# Side-chain swaps in a nanobody against a DUF4304 protein

The target is a DUF4304 domain-containing protein from *Aeromicrobium wangtongii*. Its site combines strands and loops, with both oily and polar side chains.

Target sequence: MASSAQDAYEVLVEDFLSPALRDRDFKGSSGIYELPSASHWKRLSLQKSLYNDRDEIAFAANLLVVRRDLWDEMRARESMQHSVPRPGTLYNDPVEFMRLAPADDSDHWWQVSPRTDAASLAKDFMDLLDRFGIPWLDAKSA

Starting nanobody sequence: DVQLQESGGGLVQAGGSLRLSCAASGSIGTVLQIGWWRQAPGKEREFVARIGFDGGTDLADSVKGRFTISIDSAENTLALQMNRLKPEDTAVYYCFAYFSRPYWGQGTQVTVSS

Co-folded model of the target and the binder:
């Protein structure tokens, strides 16, 4: 068992989620991932709650899609410094956002504690990503 | 659905201070972004201050050094401390939060007289 929720979260992300995401062609690590596309930025980022403590971490997954050409126009118009959409930043249109959740849930969070079964949680996460997340990324980049 | 309610607006003399509050029906700990935007008469709504989901803060250049944004976890409220107010700060101030989608408050009027 992990000694803290943070340790458990790191194990979940690095040892279970990152490899499973790589099996679906995502690049990245440590909660920040990209699905390569010539025409679009397609990104997934894990978000920890601001209210975590030593015994509990809650996290959600956020998805982002934007056409590369529209992103570049927006950057130029607004004199933005970064060439890619950044995690932790919300952007307006034309950037599309979705929080990964079941069909009937608009705000979905996973809970992590030192006792969390990382493999089971990762399976649940990847099932939702396969059913809802990747199809959304594909639909928004069609 | 998340409900956002602003309070603390009013009339104040230039050089004075006001503290705005925004109460949220959902846990602020789960936001993607939360912050303040404002709209002055005859102008477009503009960014004032925000807290991102990494906890980092960002303020518009026009308010840096004068405004402070914070979250009160015990009360589950967002605050904007506004010091050294100027007539140019006169606007309706809106609380904005993004959980899984954007939500806006109804706004609170701040009027700074010269």
């Amino acid at each position: 068992m992990a000694s803290s929720a943070q340790d458990a979260y790191e194990v979940l992300v690095e040892d279970f989620l990152s490899p499973a995401l790589r099996d679906r062609d995502f690049k990245g690590s440590s909660g920040i991932y990209e699905l390569p596309s010539a025409s679009h930025w397609k990104r997934l980022s894990l978000q920890k709650s601001l209210y975590n403590d030593r015994d509990e971490i809650a996290f959600a997954a956020n998805l982002l899609v934007v056409r590369r050409d529209l992103w570049d126009e927006m950057r130029a118009r607004e004199s933005m410094q970064h060439s890619v959409p950044r995690p932790g930043t919300l952007y307006n249109d034309p950037v599309e956002f979705m929080r990964l959740a079941p069909a009937d849930d608009s705000d979905h969070w996973w809970q992590v504690s030192p006792r969390t079964d990382a493999a089971s949680l990762a399976k649940d996460f990847m099932d939702l990503l396969d059913r809802f997340g990747i199809p959304w990324l594909d639909a928004k980049s069609a | 659905d998340v409900q956002l309610q602003e309070s603390g607006g009013g009339l104040v003399q230039a050089g004075g201070s006001l503290r705005l509050s925004c109460a949220a029906s959902g846990s602020i700990g789960t936001v993607l972004q939360i912050g303040w935007w404002r709209q002055a008469p005859g102008k477009e709504r503009e960014f004032v201050a925000r807290i991102g989901f990494d906890g980092g803060t960002d303020l518009a250049d026009s308010v840096k050094g004068r405004f402070t944004i914070s979250i009160d976890s015990a009360e589950n409220t967002l605050a904007l401390q506004m010091n050294r107010l100027k007539p140019e700060d006169t606007a309706v101030y809106y609380c904005f939060a993004y959980f899984s989608r954007p939500y806006w408050g109804q706004g609170t009027q701040v009027t700074v007289s010269s």

Numbering is sequential along each chain, with no antibody scheme. All structures and outcomes here are computed predictions, unverified by experiment. Each step tries one swap on the incumbent, the best design so far.

## T30L

Binder Thr30, in the CDR1 loop, rests on target Trp109 and hydrogen-bonds through its backbone to target Arg99. How does T30L change affinity for the target?

It is predicted to lower it, and the starting design stays. The model cannot place this variant reliably. Leucine may be too long for threonine's space.

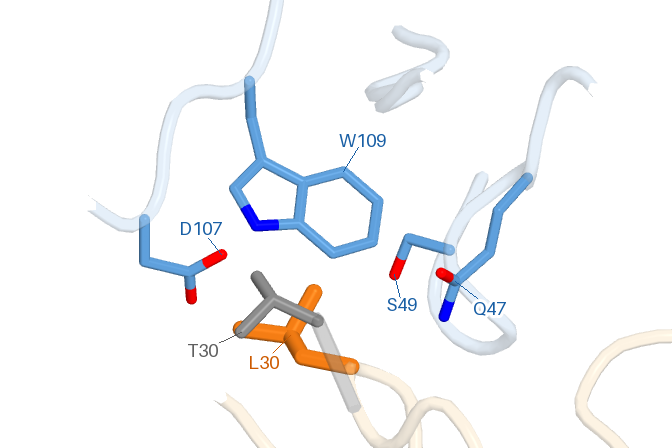
T30L, with the old side chain gray, the new one orange, and target Gln47, Ser49, Asp107 and Trp109 blue. Only one of the repeated predictions is pictured each time, with dashes for its possible hydrogen bonds; the discussion ignores those that don't recur across predictions.

## T30W

Suppose T30W were introduced at the same spot, against target Trp109. What would happen to binding?

It would be expected to weaken. No dependable pose emerges. Both replacements add bulk and remove a hydroxyl, suggesting a preference for something small or polar.

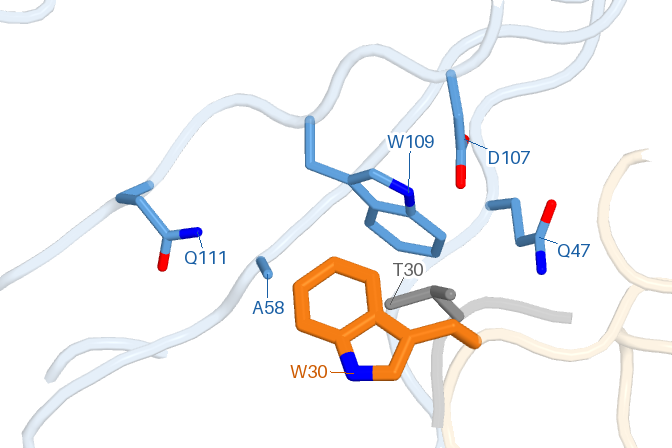
T30W with target Gln47, Asp107, Trp109 and Gln111.

## F99I

Binder Phe99, in CDR3, only grazes target Arg99. Is F99I likely to harm binding?

Yes, harm is predicted. The variant's placement is uncertain, and so faint an original contact does not explain the loss.

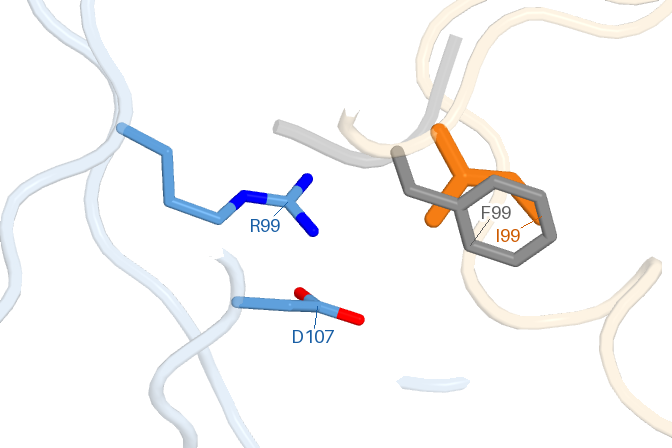
F99I with target Arg99 and Asp107.

## G29S

The backbone of binder Gly29, in CDR1, hydrogen-bonds to target Ser49 and to the backbone of target Leu50. What would you expect G29S to do to binding strength?

Weaken it, according to the model, which finds no convincing pose. Those bonds may need a close approach or backbone shape that glycine allows best.

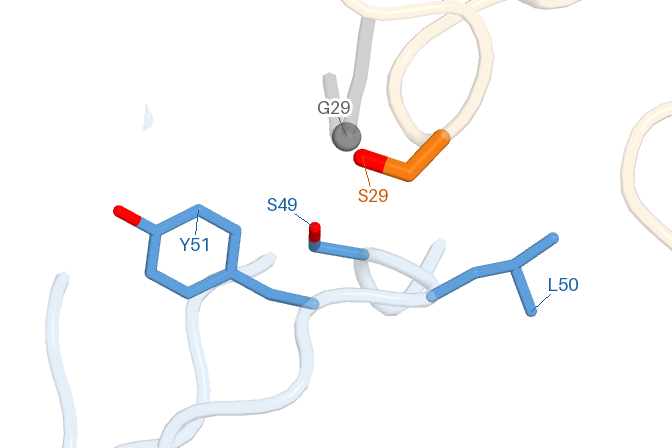
G29S with target Ser49, Leu50 and Tyr51.

## I28V

Binder Ile28, in CDR1, brushes target Leu50 and Tyr51. If I28V went in, would the complex be more or less stable?

Less stable, by prediction. The new contacts are unclear, and the light original ones offer little explanation.

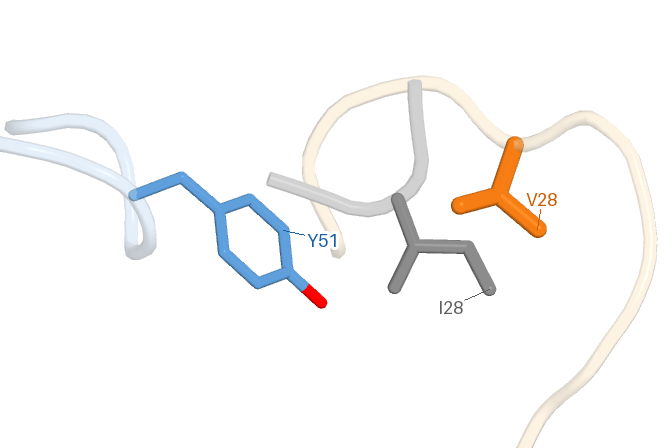
I28V with target Tyr51.

## V31F

Binder Val31, in CDR1, hydrogen-bonds through its backbone to target Gln47. How does V31F change affinity?

It lowers the predicted affinity and leaves the pose in doubt. A bulky ring could push this stretch of backbone out of position.

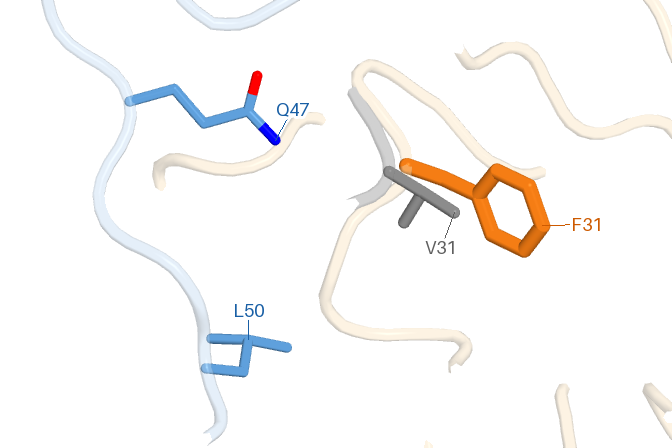
V31F with target Gln47 and Leu50.

## Q33M

Binder Gln33, in CDR1, lies against target Leu90. Suppose Q33M were introduced: what would happen to binding?

Little change is expected, so the swap is not kept. Methionine only skims target Thr89 and Leu90. Binder Asp54 gains a salt bridge to target Arg86 and a backbone hydrogen bond with target Gly88, while binder Phe53 trades target Pro87 for Thr89. The gains and losses may cancel.

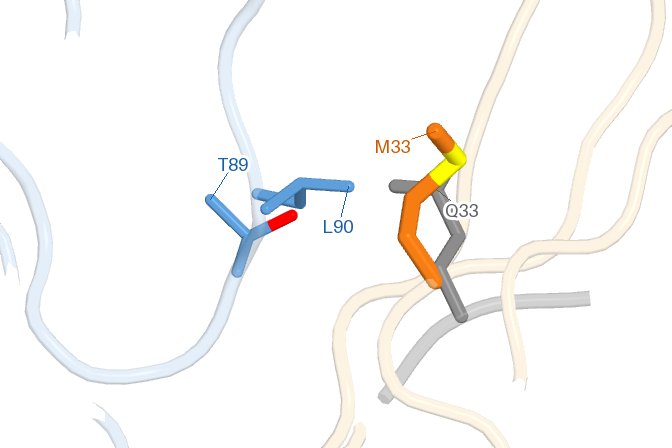
Q33M with target Thr89 and Leu90.

## L32S

Binder Leu32, in CDR1, nestles against target Leu90 and Phe97. Is L32S likely to be harmful to binding?

Yes, the model suggests so, and it offers no trustworthy pose. Small, polar serine probably cannot cover these oily side chains.

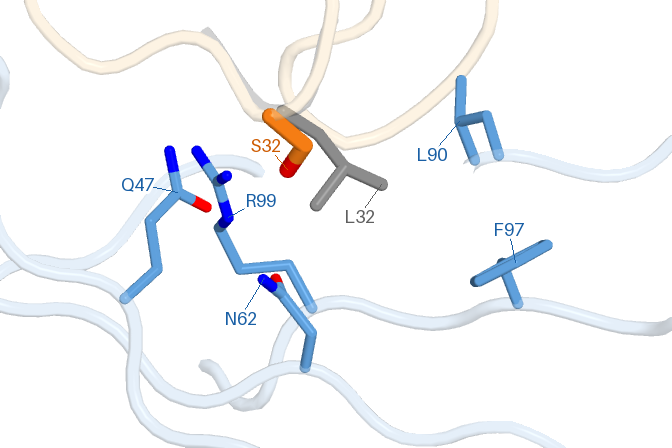
L32S laid onto the earlier design's pose, with target Asn62, Leu90 and Phe97.

## R50L

Binder Arg50, in CDR2, just reaches target Leu90. What, if anything, would you expect R50L to do to binding strength?

Probably nothing, the model says, and the incumbent stands. Leucine makes no consistent target contact, so this position seems peripheral.

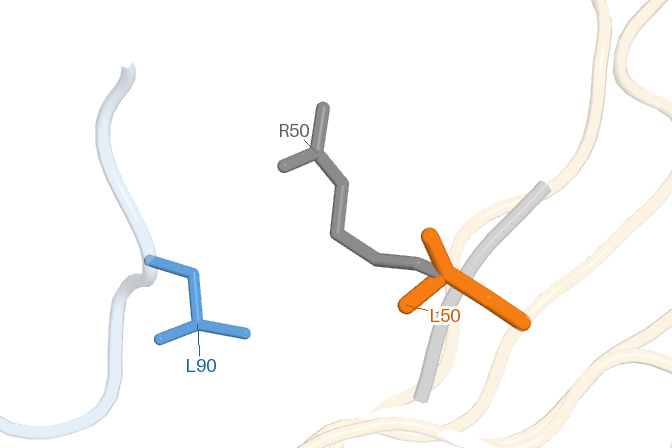
R50L with target Leu90.

## L32H

If L32H replaced the binder leucine that meets target Leu90 and Phe97, would the complex be more or less stable?

It is computed to be less stable, with no settled pose. Histidine, like serine, may be too polar for this patch.

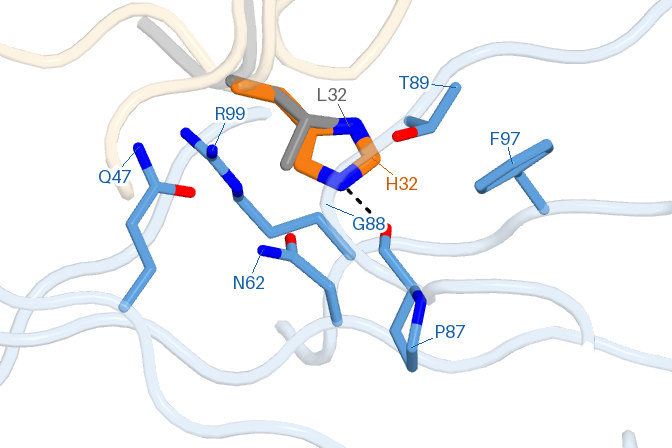
L32H with target Asn62, Gly88, Thr89 and Phe97.

## G29D

How does G29D, at the binder glycine whose backbone bonds to target Ser49 and Leu50, change affinity?

Modelled affinity falls, and the arrangement is unresolved. Since uncharged serine also loses ground, the trouble may be having a side chain here at all.

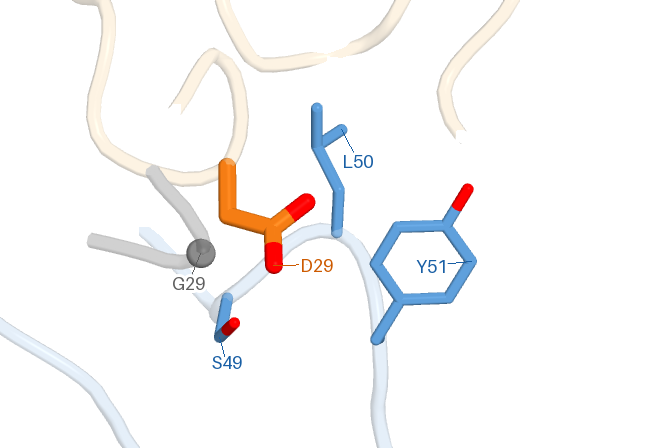
G29D with target Ser49, Leu50 and Tyr51.

## F53L

Binder Phe53, in CDR2, leans on target Gln47, Pro87 and Gly88. Suppose F53L were introduced: what would happen to binding?

It is predicted to weaken, so the starting design remains the incumbent. No reliable contacts can be read. Leucine's forked shape may fit this surface poorly.

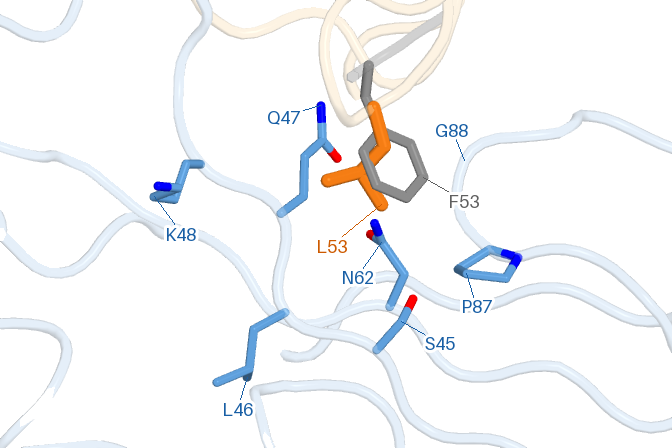
F53L with target Gln47, Pro87 and Gly88.

## L32F

Is L32F, at the binder position facing target Leu90 and Phe97, likely to harm binding?

No, a large benefit is predicted, and this variant becomes the incumbent. Phenylalanine keeps both contacts and adds target Asn62, Gly88 and Thr89, while binder Tyr98 now meets target Phe97. A broad, nonpolar ring probably fills the space more fully than leucine, without the polarity of serine or histidine.

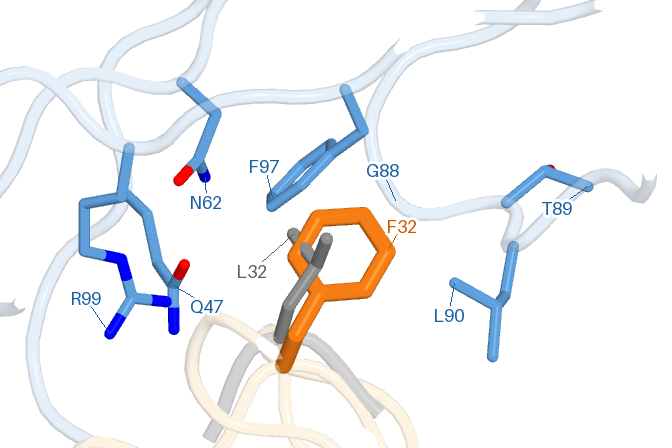
L32F with target Asn62, Gly88, Thr89, Leu90 and Phe97.

## F53M

With L32F in place, binder Phe53 still touches target Gln47, Pro87 and Gly88. What would you expect F53M to do to binding strength?

No real change is predicted, and the swap is set aside. Methionine keeps the same partners, perhaps because its flexible chain can follow the surface the ring covers.

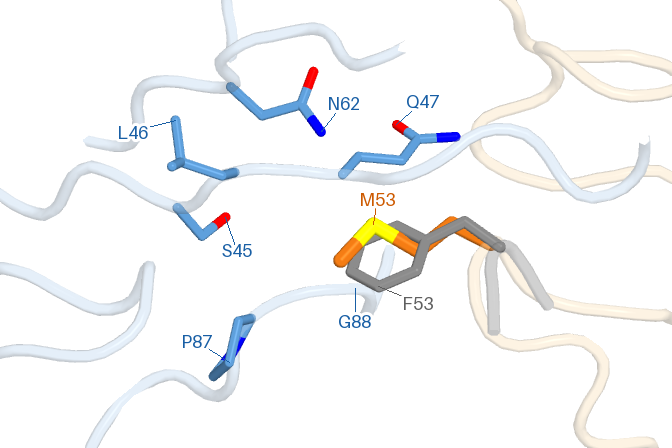
F53M with target Gln47, Pro87 and Gly88.

## S100T

In the incumbent, binder Ser100 of CDR3 hydrogen-bonds to the backbone of target Ser106. If S100T went in, would the complex be more or less stable?

More stable, by prediction, so S100T joins L32F. Threonine instead sits against target Arg99 and Asp107, while binder Thr30 loses its backbone bond to that arginine. Packing from the added methyl group may outweigh the lost bonds.

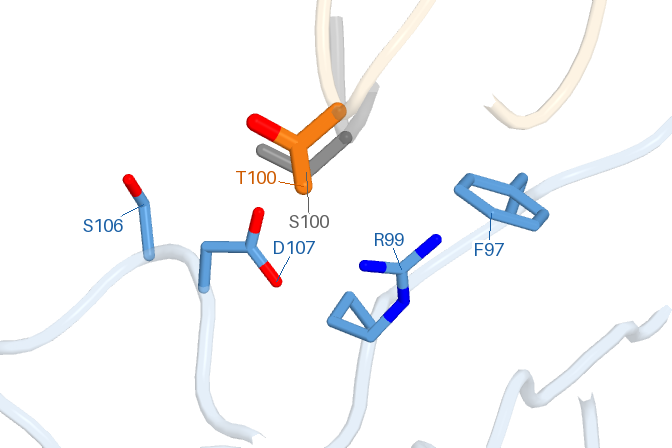
S100T with target Arg99, Ser106 and Asp107.

## F53P

How does F53P, replacing the binder ring that lies on target Gln47, Pro87 and Gly88, change affinity?

It raises the predicted affinity and is kept. Proline retains target Gln47 and Gly88 but gives up Pro87, and binder Thr30 regains its backbone bond to target Arg99. Proline's rigidity may steady CDR2 in a suitable shape, though the contacts alone do not establish this.

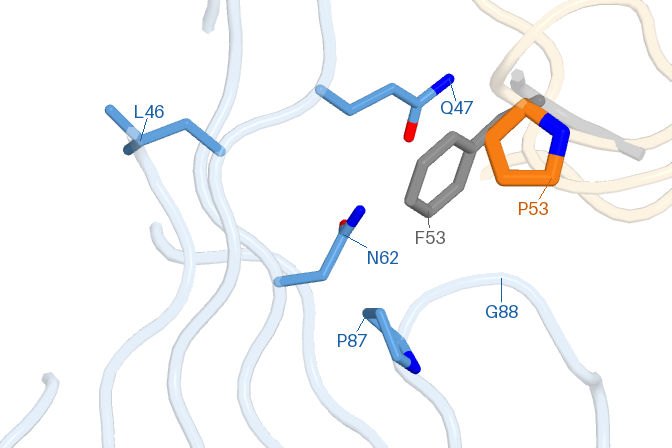
F53P with target Gln47, Pro87 and Gly88.

## What does this target want from a binder?

The best design is L32F+S100T+F53P, predicted to bind far better than the start, with a confidently modelled interface.

Final sequence: DVQLQESGGGLVQAGGSLRLSCAASGSIGTVFQIGWWRQAPGKEREFVARIGPDGGTDLADSVKGRFTISIDSAENTLALQMNRLKPEDTAVYYCFAYFTRPYWGQGTQVTVSS

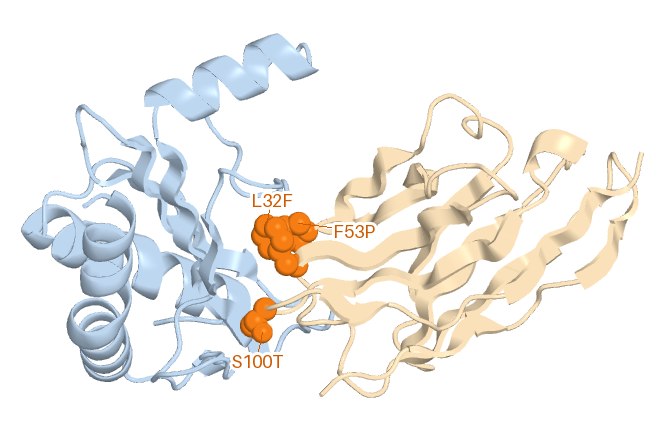
The whole final complex, with the target pale blue, the binder pale orange and the L32F+S100T+F53P side chains as orange spheres.

The predictions favor a large, nonpolar ring at binder position 32, against target Leu90 and Phe97, with binder Gln33, Phe96 and Tyr98 also surrounding that leucine. They favor keeping binder Gly29, Thr30 and Val31, compact residues whose backbones bond to the target. Binder framework residues Ile71, Ser73 and Asn76 meet target Tyr51, but no step tests them.

At binder position 100, threonine is preferred to serine beside target Arg99 and Asp107. At binder position 53, shape seems to matter more than size: proline improves on phenylalanine, methionine matches it and leucine falls short, although each is tried in a different incumbent.

Within the binder, the predictions argue against polar residues at 32, a side chain at 29 and extra bulk at 30 or 31. They also discourage trimming Ile28 or Phe99, even though both touch the target only lightly.